Q: The target is a bacterial GIY-YIG domain-containing protein: MKIGTYEFNRICNIEPEQNSGGLVSQYMPQSRYKNKNRLPLNRYGKGPFCKFRIPNCYPVSGVYAIVVGDKVKYIGECLNLSLRYNMGYGIISPRNCFKGGQETNCRVNNLVYEAASAGLKISLWFLQTGDYKAVESKLRATMEPEWNRI

The starting minibinder is: DDFDFDFDDDDEGDSEYRDKLLMKAKELLMELFQKYSKLADKAYEDDDEEELEKLEEILDIFDDFFEELDTGDLSPSEIKKIYKELKEIEKAL

Folding the sequences together gives this model.
């Protein structure tokens, strides 16, 4: 898939876990946090969230794109693609829901939840490159993907 | 399997050594996070509040390590310290 001037490789579909009825399973870890009564939720910590993963075989740096249907929604960079998706985005810890947590993880996870719950197909695309900061910056500036502006 | 890298080698200035160490630390973190997350889900389903509290505390440590490792600013010594702590947590499984 061509994104800007770059050829991105398809990694996988992002398919959040579903319940027995075929609906995206809602994941709400906030009540499990031991300090839930001492800290407020962060801006994106309300959820709801989902669980998903990608293959563990991508410990590589580069630029990734989240595509919903045929539209590039998010451009990001990583040092380890599998880690970013399988720990950062794919499973939201109870702590991350609260002040001081990783707000971007909550936000992107919730956006994946909402798109999948609407029945939209989500795919992950990747450009392996050592120049990932410059490439990401250029693509974000020229394309202004919807999820990067929220 | 355990990474068979000698952490006591004097490898100052070798960015390839640092990058390999960082990659191994991130890989171990991801594996342990997934295992502990499954255990915490089970403890929650079983209403085992004491076990759940212990597991969630370990998951909080993993979140701290994720943030530190994801910045890419760590020295080899700092990465080695995190890796050794992850190995100790692995042994407690």
């Amino acid at each position: 898939m061509k994104i800007g001037t770059y050829e991105f490789n398809r990694i996988c579909n992002i398919e959040p876990e579903q319940n027995s009825g075929g609906l995206v399973s809602q994941y709400m870890p906030q009540s499990r946090y031991k300090n839930k009564n001492r800290l407020p939720l962060n801006r994106y910590g309300k959820g709801p969230f989902c669980k998903f993963r990608i293959p563990n075989c991508y410990p590589v740096s580069g630029v990734y794109a989240i595509v919903v249907g045929d539209k590039v929604k998010y451009i990001g960079e990583c040092l380890n693609l599998s880690l970013r998706y399988n720990m950062g985005y794919g499973i939201i810890s109870p702590r991350n829901c609260f002040k001081g947590g990783q707000e971007t993880n909550c936000r992107v996870n919730n956006l994946v939840y909402e798109a999948a719950s609407a029945g939209l197909k989500i795919s992950l695309w990747f450009l392996q490159t050592g120049d990932y900061k410059a490439v990401e910056s250029k693509l974000r500036a020229t394309m202004e993907p919807e999820w990067n502006r929220i | 399997d355990d990474f068979d890298f000698d952490f006591d080698d004097d490898d100052e200035g070798d960015s390839e050594y640092r990058d390999k160490l960082l990659m191994k630390a991130k890989e171990l973190l991801m594996e342990l996070f997934q295992k502990y997350s499954k255990l915490a889900d089970k403890a929650y389903e079983d209403d085992d509040e004491e076990e759940l509290e212990k597991l969630e505390e370990i998951l909080d440590i993993f979140d701290d390590f994720f943030e530190e490792l994801d910045t890419g600013d760590l020295s080899p010594s700092e990465i080695k310290k995190i890796y050794k702590e992850l190995k100790e947590i692995e042994k407690a499984l």

A: All structures and binding outcomes here are computed, not measured.

Q: What do M23S and D70A do to the binder?

A: Together they are expected to hurt. They shorten a methionine in helix 1 and remove an acid from helix 2. Neither the start nor this candidate docks reliably, so contacts cannot explain why.

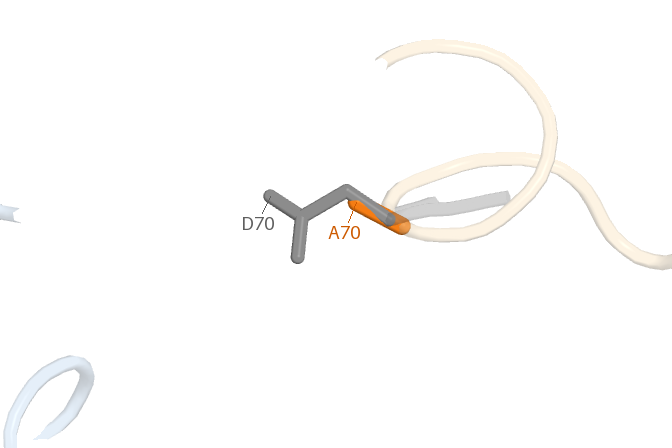
D70A, with the old binder overlaid on the new pose, has no target residue near enough to draw; close-ups show old side chains gray, new ones orange and target residues blue. Throughout, dashed lines are the polar contacts of just the one model drawn; the text counts only contacts that most of the models share.

Q: And M30V with D41E, both in helix 1?

A: Binding becomes less likely, by the model. Valine is shorter than methionine and glutamate longer than aspartate, but the pose stays uncertain and neither can be singled out.

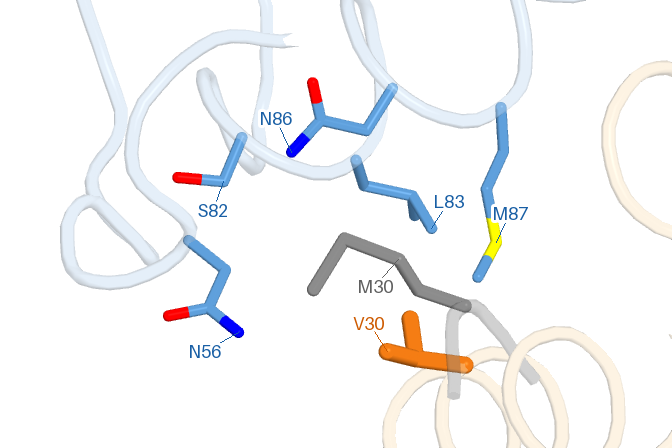
M30V is shown with target residues Asn56, Ser82, Leu83, Asn86 and Met87.

Q: What about D41A alone?

A: Removing this negative charge is expected to hurt, though there is no dependable pose to interpret.

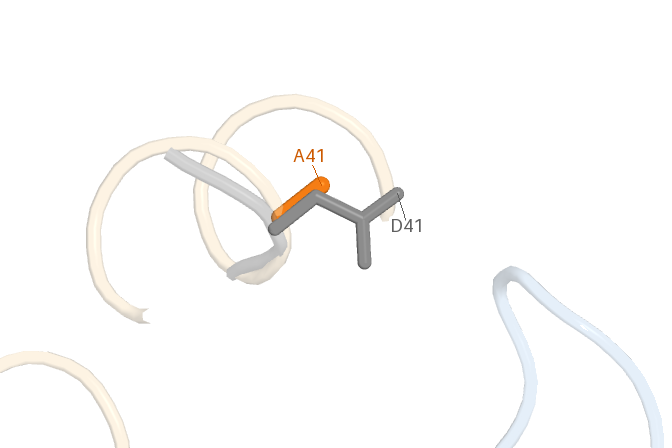
D41A is shown in overlay, with no target residue within drawing range.

Q: How do E56A and E57H fare?

A: This candidate is less likely to bind, by the model. Helix 2 gives up neighboring acids, and its placement remains unresolved.

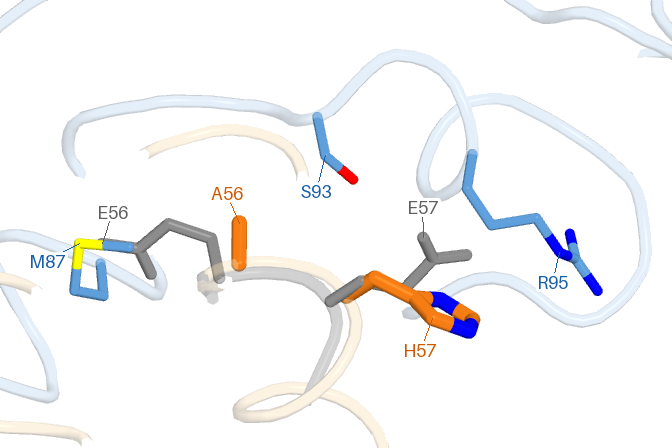
E56A and E57H are overlaid near the target's Met87, Ser93 and Arg95.

Q: What happens with F66Q?

A: It is expected to hurt. A polar amide replaces an aromatic ring in helix 2, with no trustworthy contacts before or after.

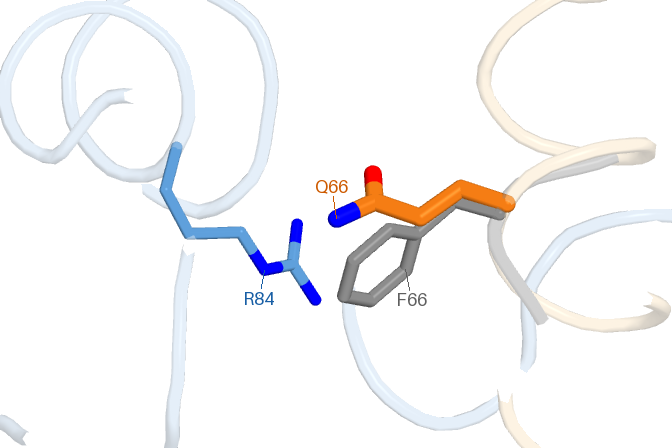
F66Q is overlaid beside the target's Arg84.

Q: And E56R with D63N?

A: The model makes binding less likely. Reversing one charge and neutralizing another leaves helix 2 less acidic, and still without a clear docking site.

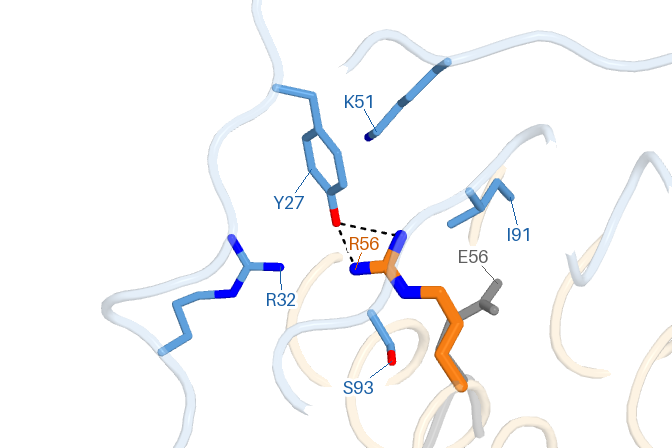
E56R is overlaid among target residues Tyr27, Arg32, Lys51, Ile91 and Ser93.

Q: What does A40V do?

A: This branched side chain in helix 1 is expected to hurt. The complex is too uncertain to show why.

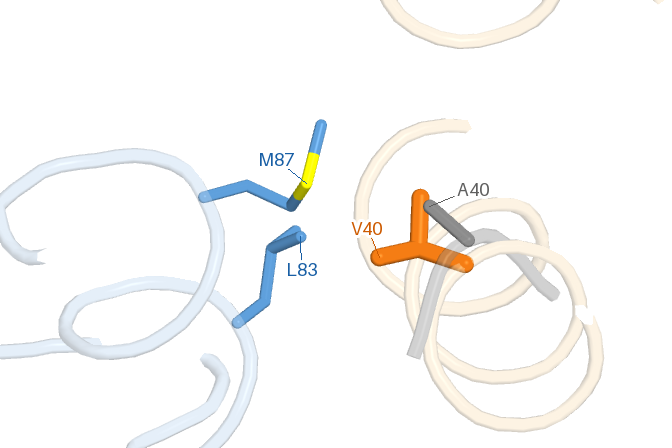
A40V is overlaid near the target's Leu83 and Met87.

Q: And A40Q?

A: Glutamine also makes binding less likely, by the model. Both replacements are larger than alanine, but without a firm pose, crowding is only a guess.

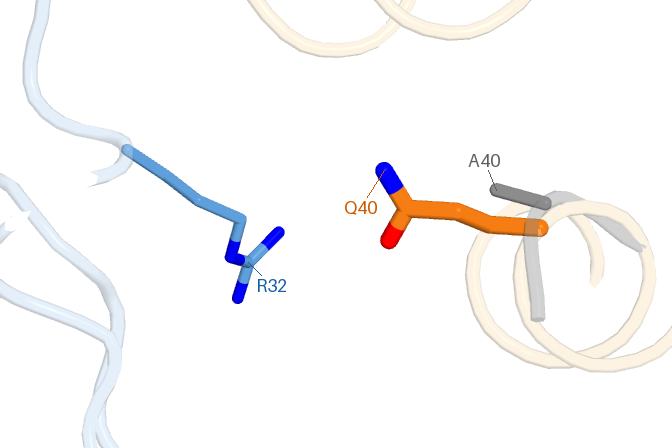
A40Q is overlaid beside the target's Arg32.

Q: How about E56I?

A: Trading this acid for a hydrophobic residue is expected to hurt. No reliable interface emerges, and the starting design remains the current lead.

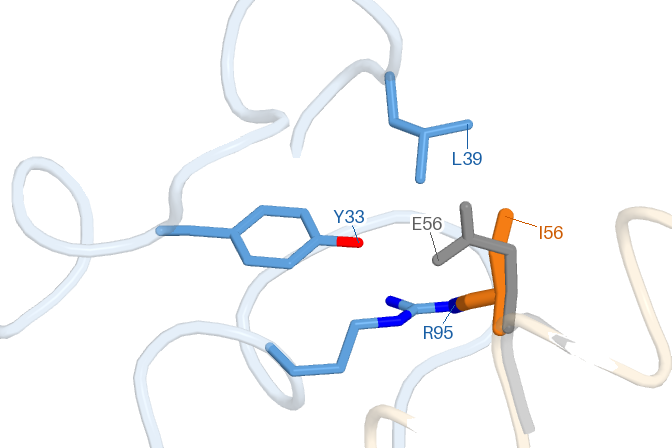
E56I is overlaid with target residues Tyr33, Leu39 and Arg95.

Q: What comes of S37D?

A: It is expected to help, and the candidate becomes the current lead. Where the binder with Ser37 had no settled pose, Asp37 in helix 1 now rests against Arg53 in a target loop and forms a salt bridge with it. Pairing opposite charges plausibly gives the helix an anchor that neutral serine could not.

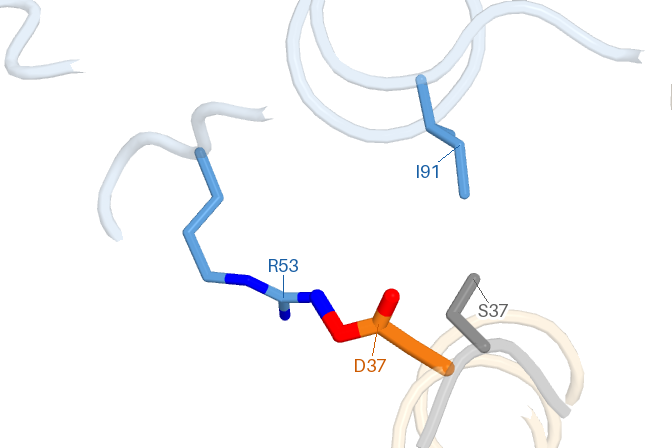
S37D is overlaid with the target's Arg53 and Ile91.

Q: What about adding K26S and Q34W?

A: This candidate is far more likely to bind, by the model. Both substitutions lie in helix 1. Gln34 only grazed the target's Asn56, whereas Trp34 lies against its loop residues Lys51, Phe52, Arg53 and Ile91 and hydrogen-bonds to the backbone of its Asn86. Tryptophan offers a broad nonpolar face plus a hydrogen-bond donor, which seems to suit this site. Lys26 leaned on the target's Leu79, while the smaller Ser26 meets its Leu83.

The pose shifts too. The binder's Met23 reaches the target's Pro59, and Met30 settles on the target's Ser82 and Asn86. Binder Asp37 loses its bridge to Arg53, and binder Phe33 and Glu56 leave target Asn86 and Arg32, respectively. Neither substitution appears alone, so the credit cannot be divided. Both join S37D in the current lead.

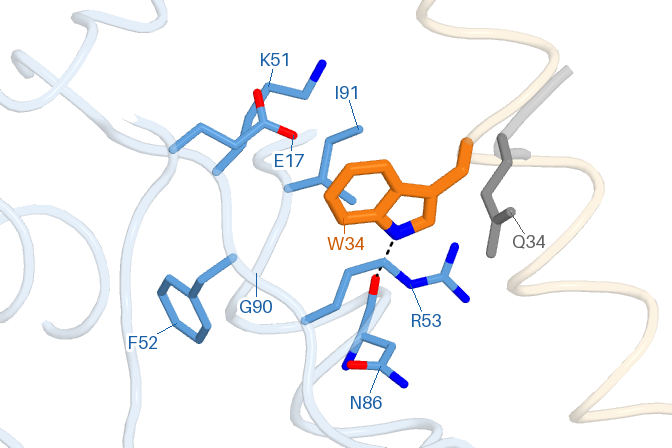
Q34W is overlaid with target residues including Lys51, Phe52, Arg53, Asn86 and Ile91.

Q: What does F66K do to the current lead?

A: It is expected to hurt badly. The binder's Phe66 covers a helical target patch of Leu83, Met87 and Gly88. Lysine still touches the first two but loses Gly88, and the binder's Ser26 and Phe33 slip off the target's Leu83 and Ser93. New contacts with target Asn56 and Asn80 do not compensate. A flexible, charged chain probably covers this nonpolar patch poorly compared with a flat ring.

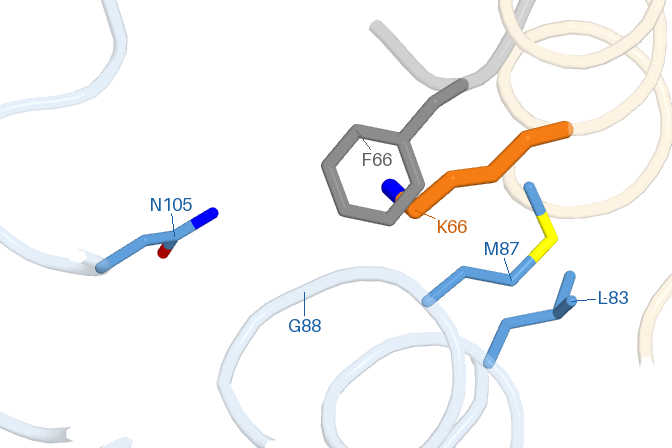
F66K is shown with target residues Leu83, Met87, Gly88 and Asn105.

Q: And K35A together with F66K?

A: Again, binding is far less likely, by the model. Position 35 in helix 1 has no lasting target contact as lysine or alanine, while the binder's Lys66 once more misses the target's Gly88. Since F66K alone brings a large predicted loss, it is the likely cause.

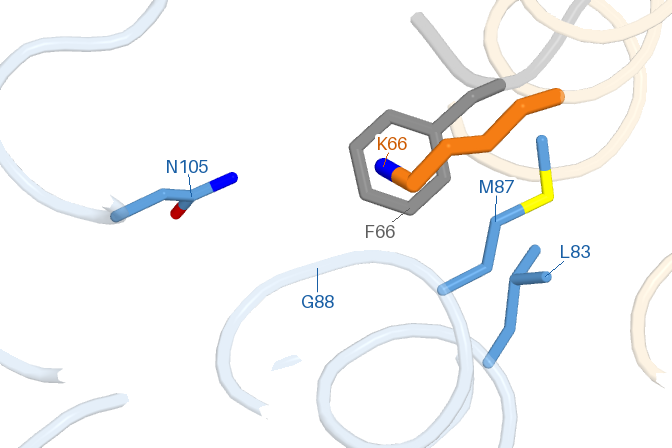
F66K is shown beside the target's Leu83, Met87, Gly88 and Asn105.

Q: How do D60G and F62D turn out?

A: They are expected to hurt greatly. In helix 2, Asp60 bridged to the target's Lys34 and Arg95, and Phe62 brushed its Met87; neither replacement keeps a steady contact. The binder's Asp63 and Asp64 also lose their salt bridges to Arg95. Glycine may loosen the helix besides removing a charge, and aspartate may disturb nonpolar packing, but their effects cannot be separated.

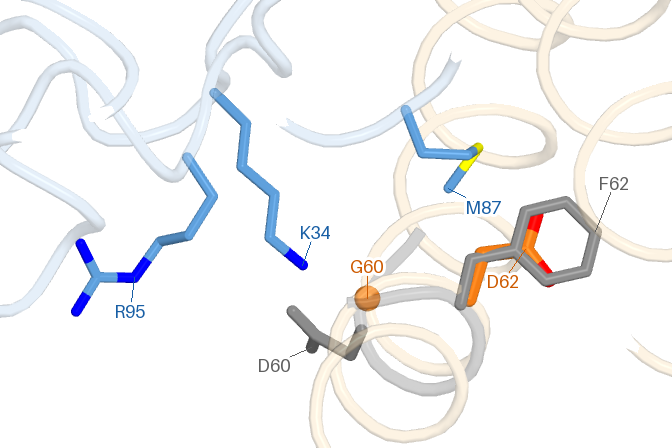
D60G and F62D are shown with the target's Lys34, Met87 and Arg95.

Q: What about E56M with L59W?

A: Predicted binding is about the same, so neither is kept. The binder's Glu56 touched the target's Lys34 and hydrogen-bonded to its backbone; Met56 lies against target Arg32 instead. Trp59 sits on the target's Pro94, as Leu59 did. The binder's Asp41 gains a salt bridge to target Lys51, but its Trp34 loses contact with Lys51 and Phe52. Such gains and losses may cancel.

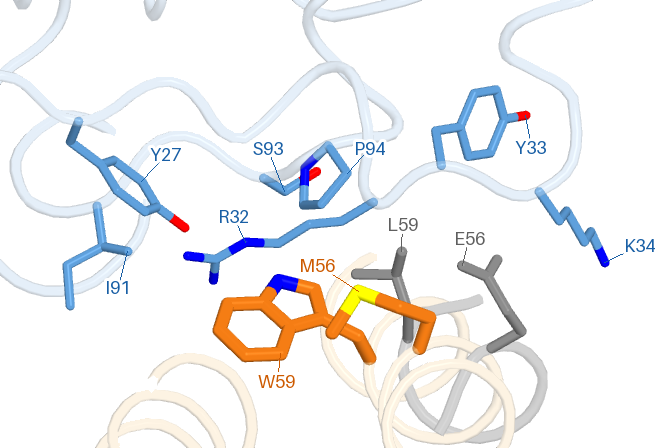
E56M and L59W are shown with target residues including Arg32, Lys34 and Pro94.

Q: And D63L?

A: The model rates this candidate less likely to bind. Asp63 in helix 2 hydrogen-bonded to the target's Ser93 and formed a salt bridge with its Arg95. Leucine touches both but can make neither bond, suggesting that this spot needs polar partnering as well as shape.

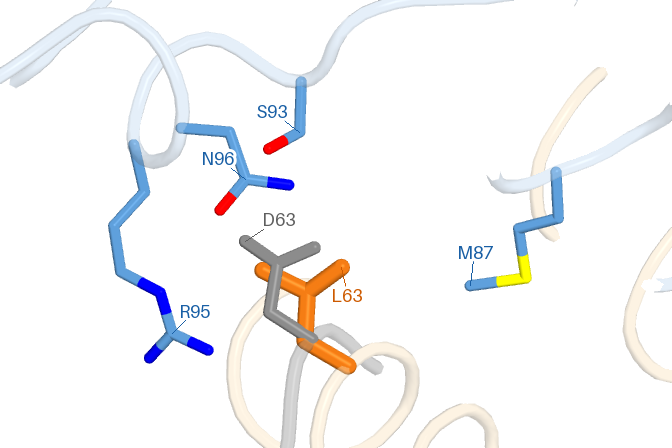
D63L is shown with target residues Met87, Ser93, Arg95 and Asn96.

Q: What follows from F33L and E56Y?

A: The pair is expected to hurt substantially. The binder's Phe33 spanned the target's Met87, Ile91 and Ser93, whereas leucine reaches only Met87. Binder Tyr56 touches target Arg32 and Lys34, with the backbone hydrogen bond moving from Lys34 to Arg32. The binder's Trp34 also loses its bond to target Asn86. Reduced coverage at position 33 is a plausible cause, though that substitution is not isolated.

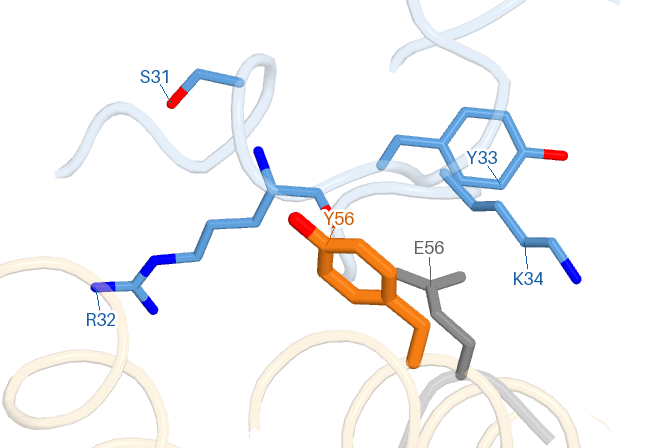
E56Y is shown with target residues Ser31, Arg32, Tyr33 and Lys34.

Q: What does D41E do on its own?

A: It is expected to make little difference, and the current lead stays. The binder's Asp41 formed a salt bridge with the target's Arg32, which the longer glutamate only skims. That bridge therefore seems dispensable, at least while the charge remains.

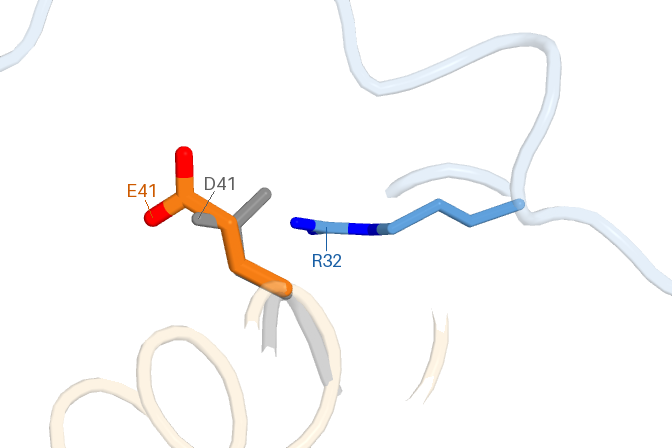
D41E is shown beside the target's Arg32.

Q: Which design is best overall?

A: The one carrying K26S, Q34W and S37D. It has a confidently predicted interface and is far more likely to bind than the start, by the model: DDFDFDFDDDDEGDSEYRDKLLMKASELLMELFWKYDKLADKAYEDDDEEELEKLEEILDIFDDFFEELDTGDLSPSEIKKIYKELKEIEKAL

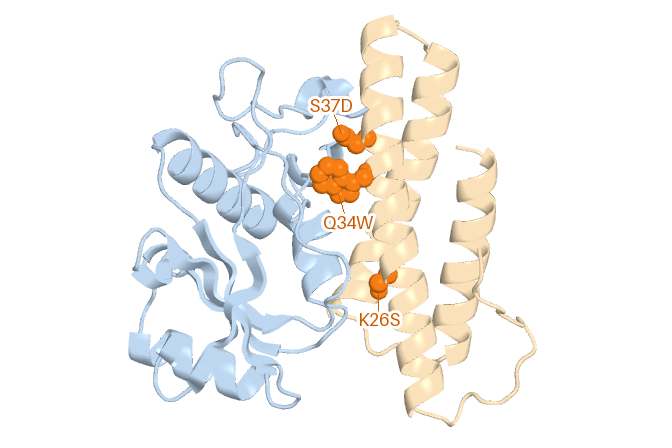
The final complex shows the target pale blue, the binder pale orange and the substituted side chains as orange spheres.

Q: What does this target want from a binder?

A: The predictions favor an aromatic center flanked by acids. The binder's Trp34 lies against the target's Lys51 to Arg53 loop, Phe33 spans target Met87 and Ile91, and Phe66 covers target Leu83, Met87 and Gly88. Binder Met30 and a small Ser26 add packing around Leu83.

Around that center, the binder's Asp37 now pairs with the target's Arg32 and Lys51, and its Glu31 with target Arg53. On helix 2, Asp60, Asp63 and Asp64 gather around the target's Arg95, with Asp60 also reaching target Lys34.

The model tolerates glutamate at binder position 41, and methionine at 56 paired with tryptophan at 59. It disfavors lysine at 66 and leucine at 63. On the evidence of paired substitutions, it also argues against shrinking Phe33 or replacing Asp60 and Phe62 together.